The target is a YbjN domain-containing protein from Ancrocorticia populi: MFGKKRERVIDDWQSLQDALIGDMDAEETGSGALSFTVEWKTEKRKRTVTVAYAPVGELGQIAYITAPIIESPRDAQVREAMEEAAKFLEGGVVFADGALSLRSSLPFQGMTRSGILRVIRQVAANADVLAASFEEEDEVAS

The starting design is a 93-residue minibinder: SEEELKKLVKELAEAAKKGDTKKQLRIILELMEKFGADDFDDLFDLVFDYGYFDLDGDGNDRVYVLNFIDFLINSPEFNFDSVEEFKEYVERQ

The site centers on a target helix bearing R118, R121, Q122 and A125, flanked by target strand residues V38 and W40, the K87–L89 segment and the N-terminal F2. The binder meets it mainly with helices 3 and 4 and the loop between them. All structures and binding outcomes here are computed, not measured.

## Trial 1: Y52->A/V63->M

In the Y52->A/V63->M variant, predicted recognition of the target is far poorer than in the starting design. Binder V63 originally rests against target K87 and F88, while loop residue Y52 grazes the site. A longer methionine may fit badly, but the variant has no reliable pose and neither substitution is isolated.

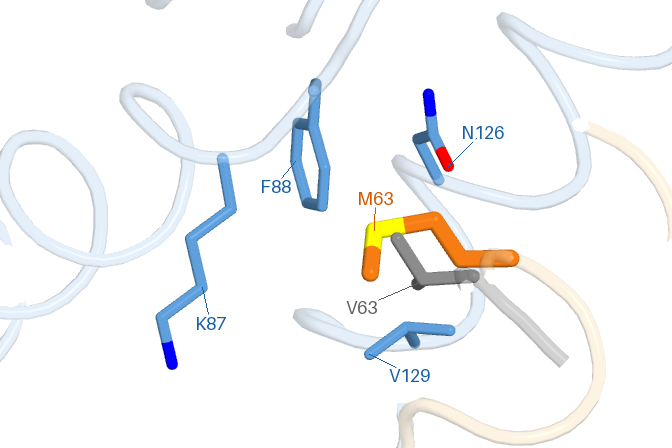
V63->M near target K87, F88, N126 and V129, with the old side chain gray, the new one orange and target residues blue. Only one of the repeated predictions is pictured each time, with dashes for its possible hydrogen bonds; the discussion ignores those that don't recur across predictions.

## Trial 2: L66->Y/F86->N

With L66->Y/F86->N, the modelled interaction is roughly preserved. Tyrosine on helix 4 firms up a marginal contact with target A125, while binder positions 86, 32 and 39 lose touch with target F2. Gain and loss may cancel, and the starting design remains the current lead.

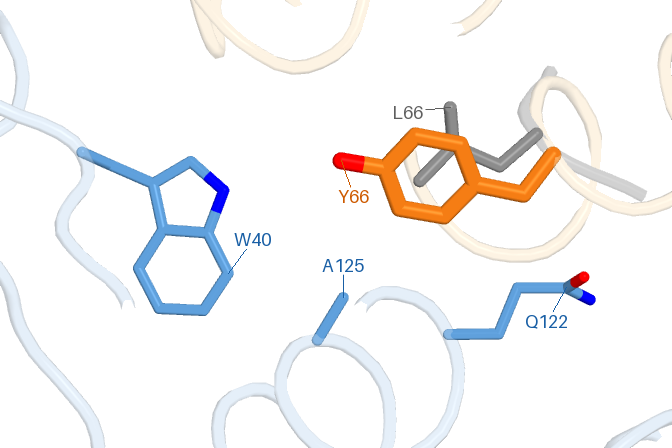
L66->Y beside target W40, Q122 and A125.

## Trial 3: D45->N

Taken on its own, D45->N appears to favor predicted binding, and it is kept. On helix 3, a salt bridge to target R121 becomes a hydrogen bond, and binder F40 leaves target M1. A neutral amide may cost less to remove from water while still engaging the arginine.

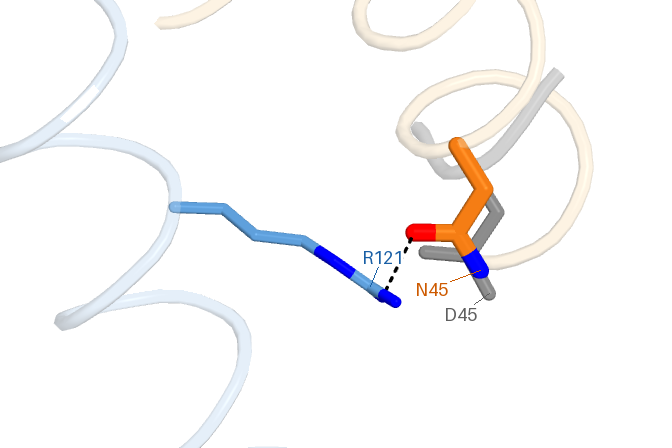
D45->N beside target R121.

## Trial 4: V83->E

Put simply, V83->E is expected to leave the binder sticking about as tightly as before. Glutamate on helix 5 lies against target F2, which valine only brushes, but the added contact brings no evident benefit and is not kept.

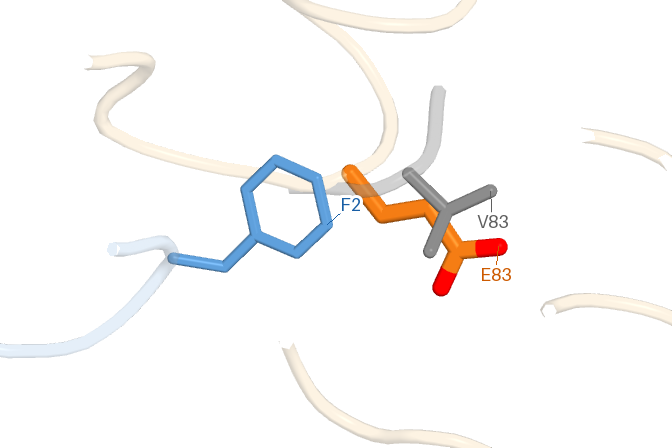
V83->E beside target F2.

## Trial 5: D70->N

D70->N, applied to the current lead, yields a looser predicted binder. This helix 4 position still touches target Q122, but its salt bridge to target R118 becomes a hydrogen bond. Unlike binder position 45, it seems to need its charge.

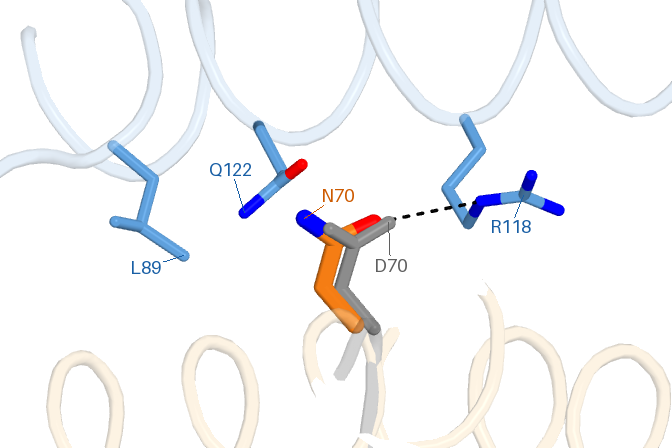
D70->N among target L89, R118 and Q122.

## Trial 6: I28->V

The I28->V variant is computed to bind better and becomes the current lead. Neither side chain on helix 2 steadily contacts the target, although binder F53 now settles against target E43. Removing one carbon may act indirectly, by adjusting the binder's internal packing.

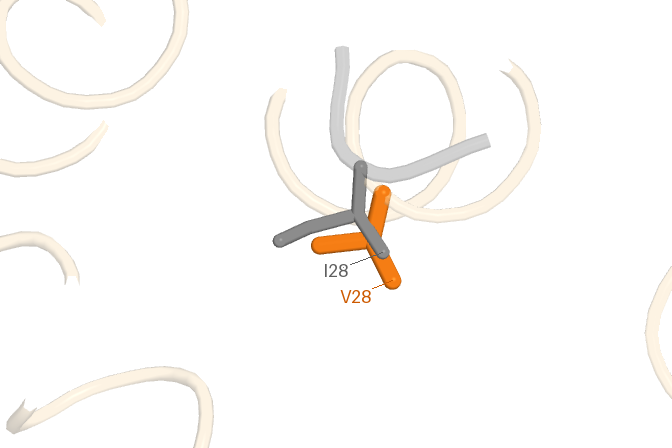
I28->V, with no target residue near enough to draw.

## Trial 7: L66->S

In the L66->S variant, predicted recognition is far poorer than in the current lead. Leucine only skims target Q122 and A125, yet with serine the binder cannot be placed confidently. Since tyrosine is tolerated in trial 2, hydrophobic bulk here may support helix 4.

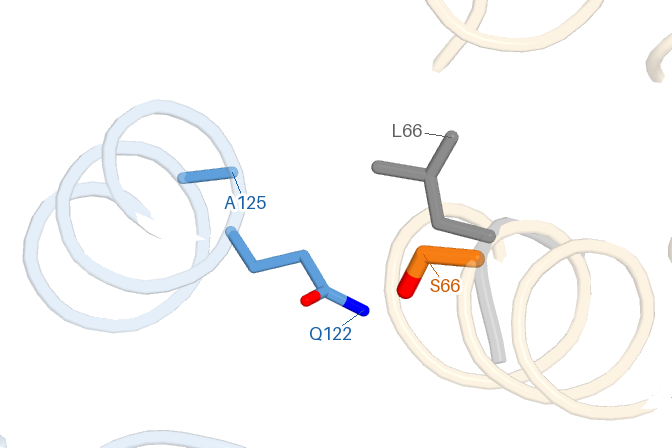
L66->S near target Q122 and A125.

## Trial 8: N45->Q/N79->A

With N45->Q/N79->A, the modelled interaction is weakened. Glutamine retains the hydrogen bond to target R121, but alanine cannot replace the loop asparagine's bond to the backbone of target M1. Binder D70 also loses contact with target L89. Either substitution could be responsible.

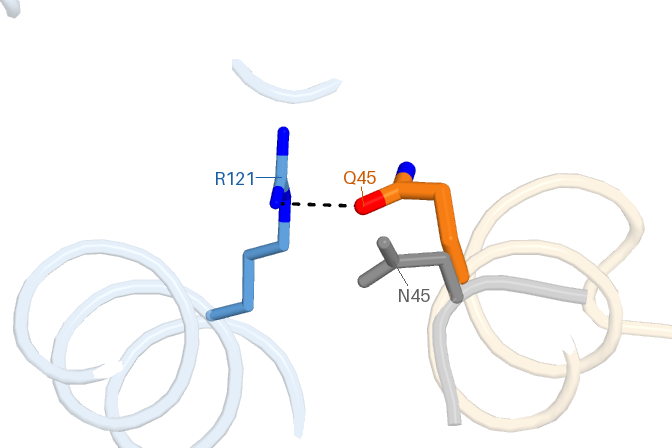
N45->Q beside target R121.

## Trial 9: N67->W

By itself, N67->W appears to disfavor predicted binding strongly. The helix 4 asparagine hydrogen-bonds to the backbone of target K87 and nestles against target L89. Tryptophan gives no dependable pose, perhaps because its double ring is too large for that space.

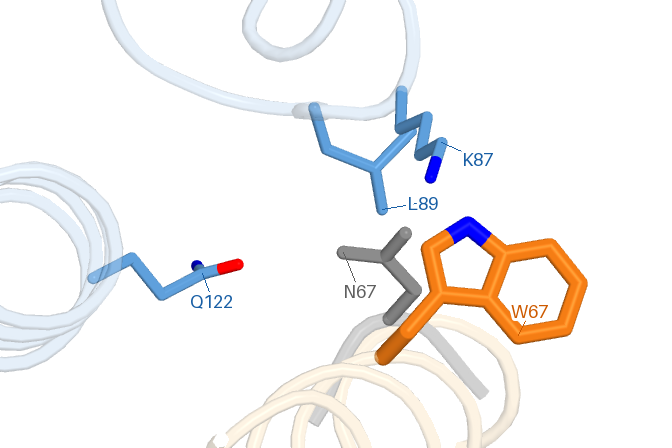
N67->W among target K87, L89 and Q122.

## Trial 10: N74->K

N74->K leaves the binder predicted to stick much as before, and is not kept. The helix 4 asparagine scarcely reaches target R118, and lysine makes no lasting contact, suggesting a peripheral position.

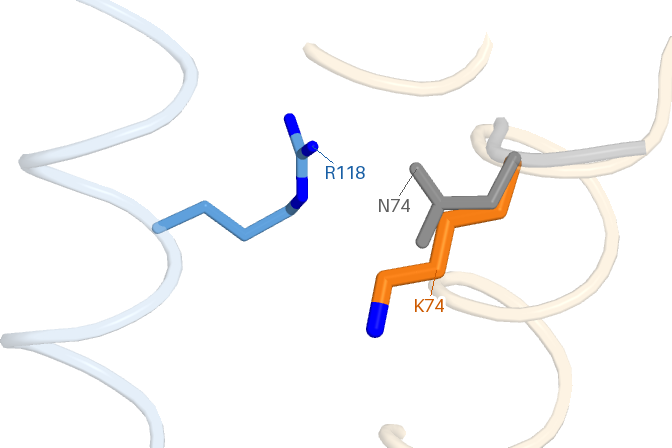
N74->K near target R118.

## Trial 11: Y52->S/N67->F

Y52->S/N67->F yields a looser binder in the prediction. Serine gives up the loop tyrosine's packing against target A132. Phenylalanine still meets target L89 but cannot hydrogen-bond to the target K87 backbone. Binder N60 and R62 also lose hydrogen bonds, and new contacts from binder F44 and D49 apparently fail to compensate.

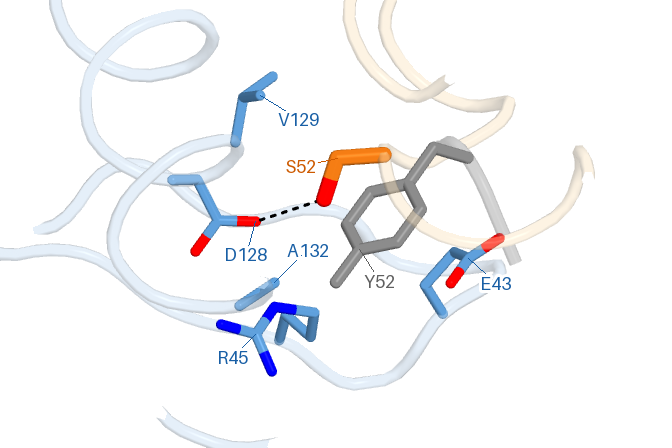
Y52->S near target E43, R45, D128, V129 and A132.

## Trial 12: L55->E/V83->K

The L55->E/V83->K variant is computed to bind better, and both substitutions carry forward. Loop position 55 has no steady target contact before or after, lysine touches target F2 less than valine does, and binder N79 and F80 lose hydrogen bonds to the target's N-terminus. These contacts do not explain the gain.

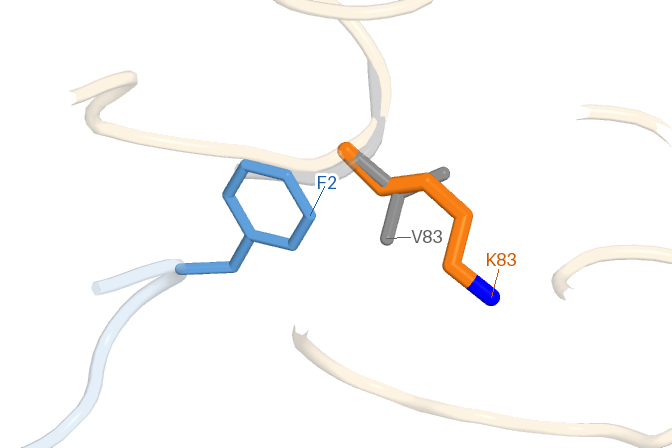
V83->K beside target F2.

## Trial 13: F44->M

In the F44->M variant, predicted recognition is far poorer than in the current lead. The helix 3 phenylalanine lies against target R118 and Q122, whereas methionine produces no convincing pose. A flat, rigid ring probably supports these long side chains better than a flexible chain can.

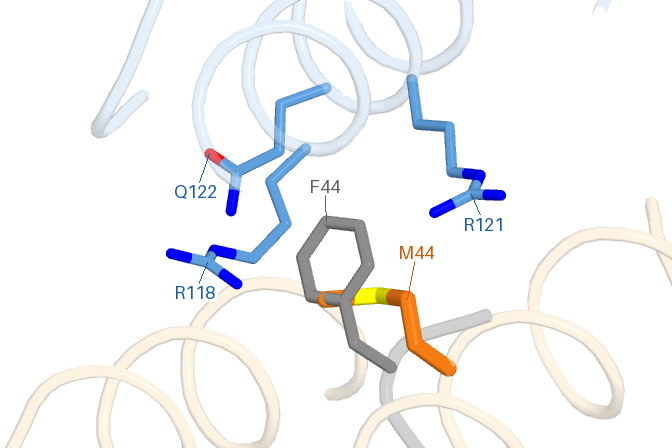
F44->M beside target R118, R121 and Q122.

## Trial 14: N45->D/K83->V

With N45->D/K83->V, the modelled interaction is greatly weakened. Both starting residues return, restoring the salt bridge to target R121 and closer packing against target F2. The result agrees with trial 3's preference for neutral asparagine, though the loss cannot be divided between the two substitutions.

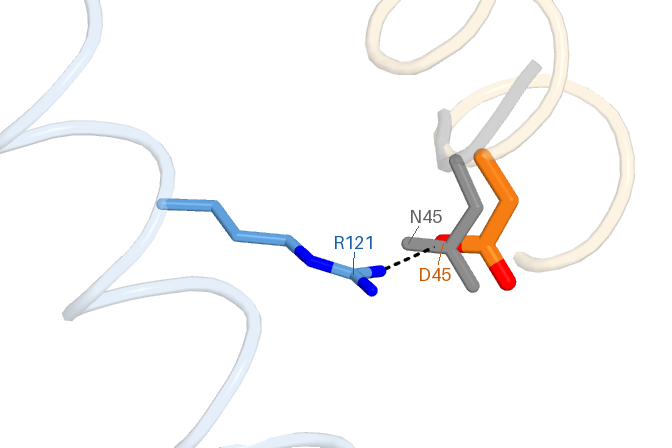
N45->D beside target R121.

## Trial 15: M32->Y/I73->D

Taken together, M32->Y/I73->D appears to disfavor predicted binding. Tyrosine on helix 2 maintains contact with target F2. On helix 4, aspartate trades isoleucine's packing against target R118 for salt bridges with target K4 and R118. The nonpolar contact may be worth more, though tyrosine could also be at fault.

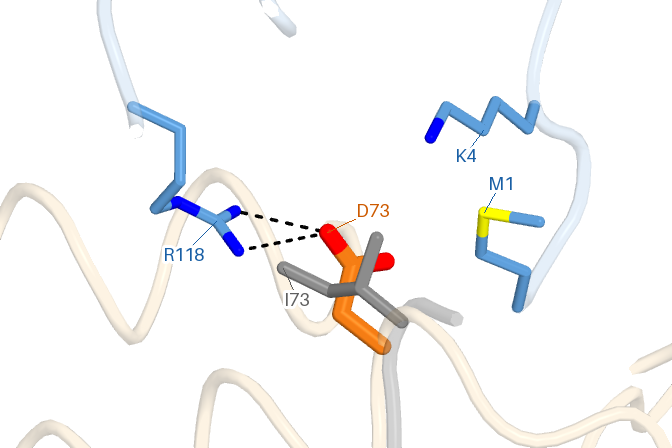
I73->D near target M1, K4 and R118.

## Trial 16: D70->N

Tried on the newer lead, D70->N is expected to make the binder stick far less tightly. The salt bridge to target R118 disappears, this time without a replacement hydrogen bond, and contact with target Q122 fades. This reinforces the case for a negative charge here.

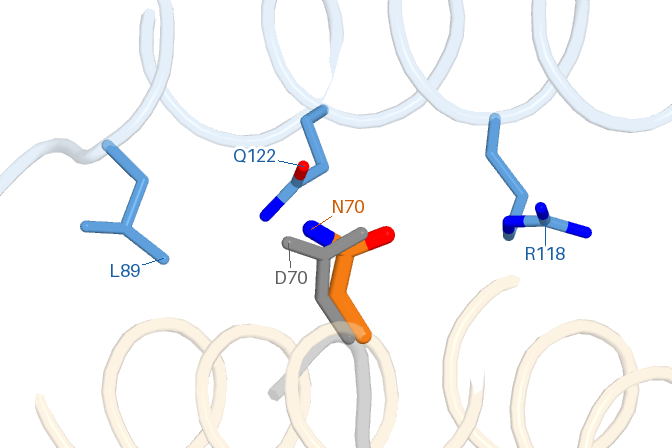
D70->N beside target L89, R118 and Q122.

## Trial 17: F78->Y

F78->Y, applied to the current lead, yields a tighter predicted binder and is kept. The loop phenylalanine has no steady target contact, and tyrosine merely brushes target M1. The hydroxyl may suit a partly exposed position, but the contacts offer little explanation.

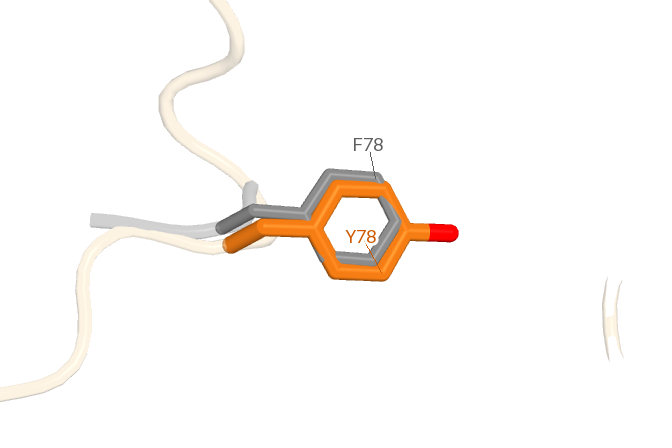
F78->Y, with no target residue near enough to draw.

## Trial 18: Y64->F/N67->Y

The Y64->F/N67->Y variant is computed to bind far worse. On helix 4, position 64 loses contact with target K87, while the new tyrosine packs broadly and hydrogen-bonds to target N126 and the target L89 backbone. Meanwhile, hydrogen bonds from binder N67 and N60 to target K87, and from binder G51 to target R45, vanish. The larger ring may shift the binder, although its effect is not isolated.

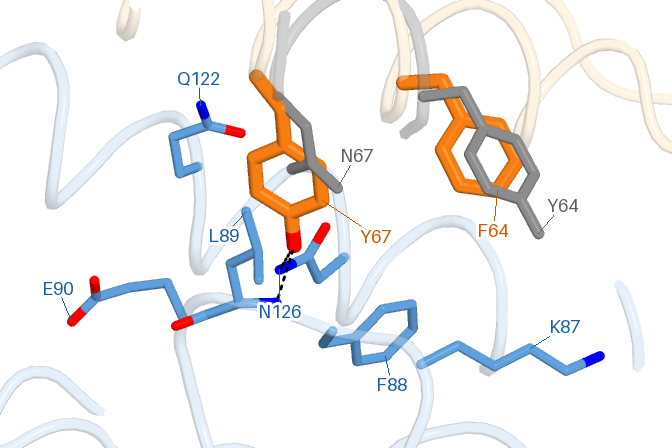
Y64->F/N67->Y among target K87, F88, L89, Q122 and N126.

## The resulting design

The best design carries I28->V/D45->N/L55->E/F78->Y/V83->K and is predicted to bind far better than the start, with a confidently modelled interface: SEEELKKLVKELAEAAKKGDTKKQLRIVLELMEKFGADDFDDLFNLVFDYGYFDEDGDGNDRVYVLNFIDFLINSPEYNFDSKEEFKEYVERQ

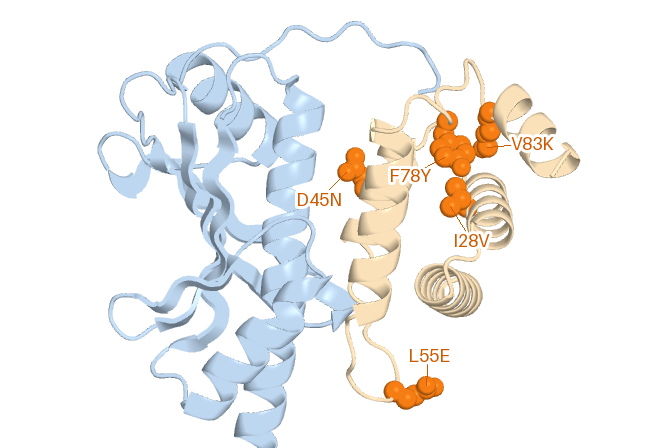
The final complex, with the target pale blue, the binder pale orange and the substituted side chains as orange spheres.

The predictions favor a binder that surrounds target R118 and Q122 with an aromatic ring at position 44, a carboxylate at 70 and, less certainly, a nonpolar side chain at 73. They favor asparagine at 45, facing target R121, and at 67, facing the target K87 backbone, along with hydrophobic bulk at 66.

Binder F48 against target V38 and W40, and salt bridges from binder D41 and R62 to target R118 and D128, persist but are untested. Away from the core of the interface, binder V28, Y78 and the E55/K83 pair are favored for unclear reasons.

The predictions argue against neutralizing binder D70, replacing the F44 ring with methionine, shrinking L66 to serine or placing an aromatic residue at 67. An extra salt bridge or a broader contact is no guarantee of better predicted binding to this target.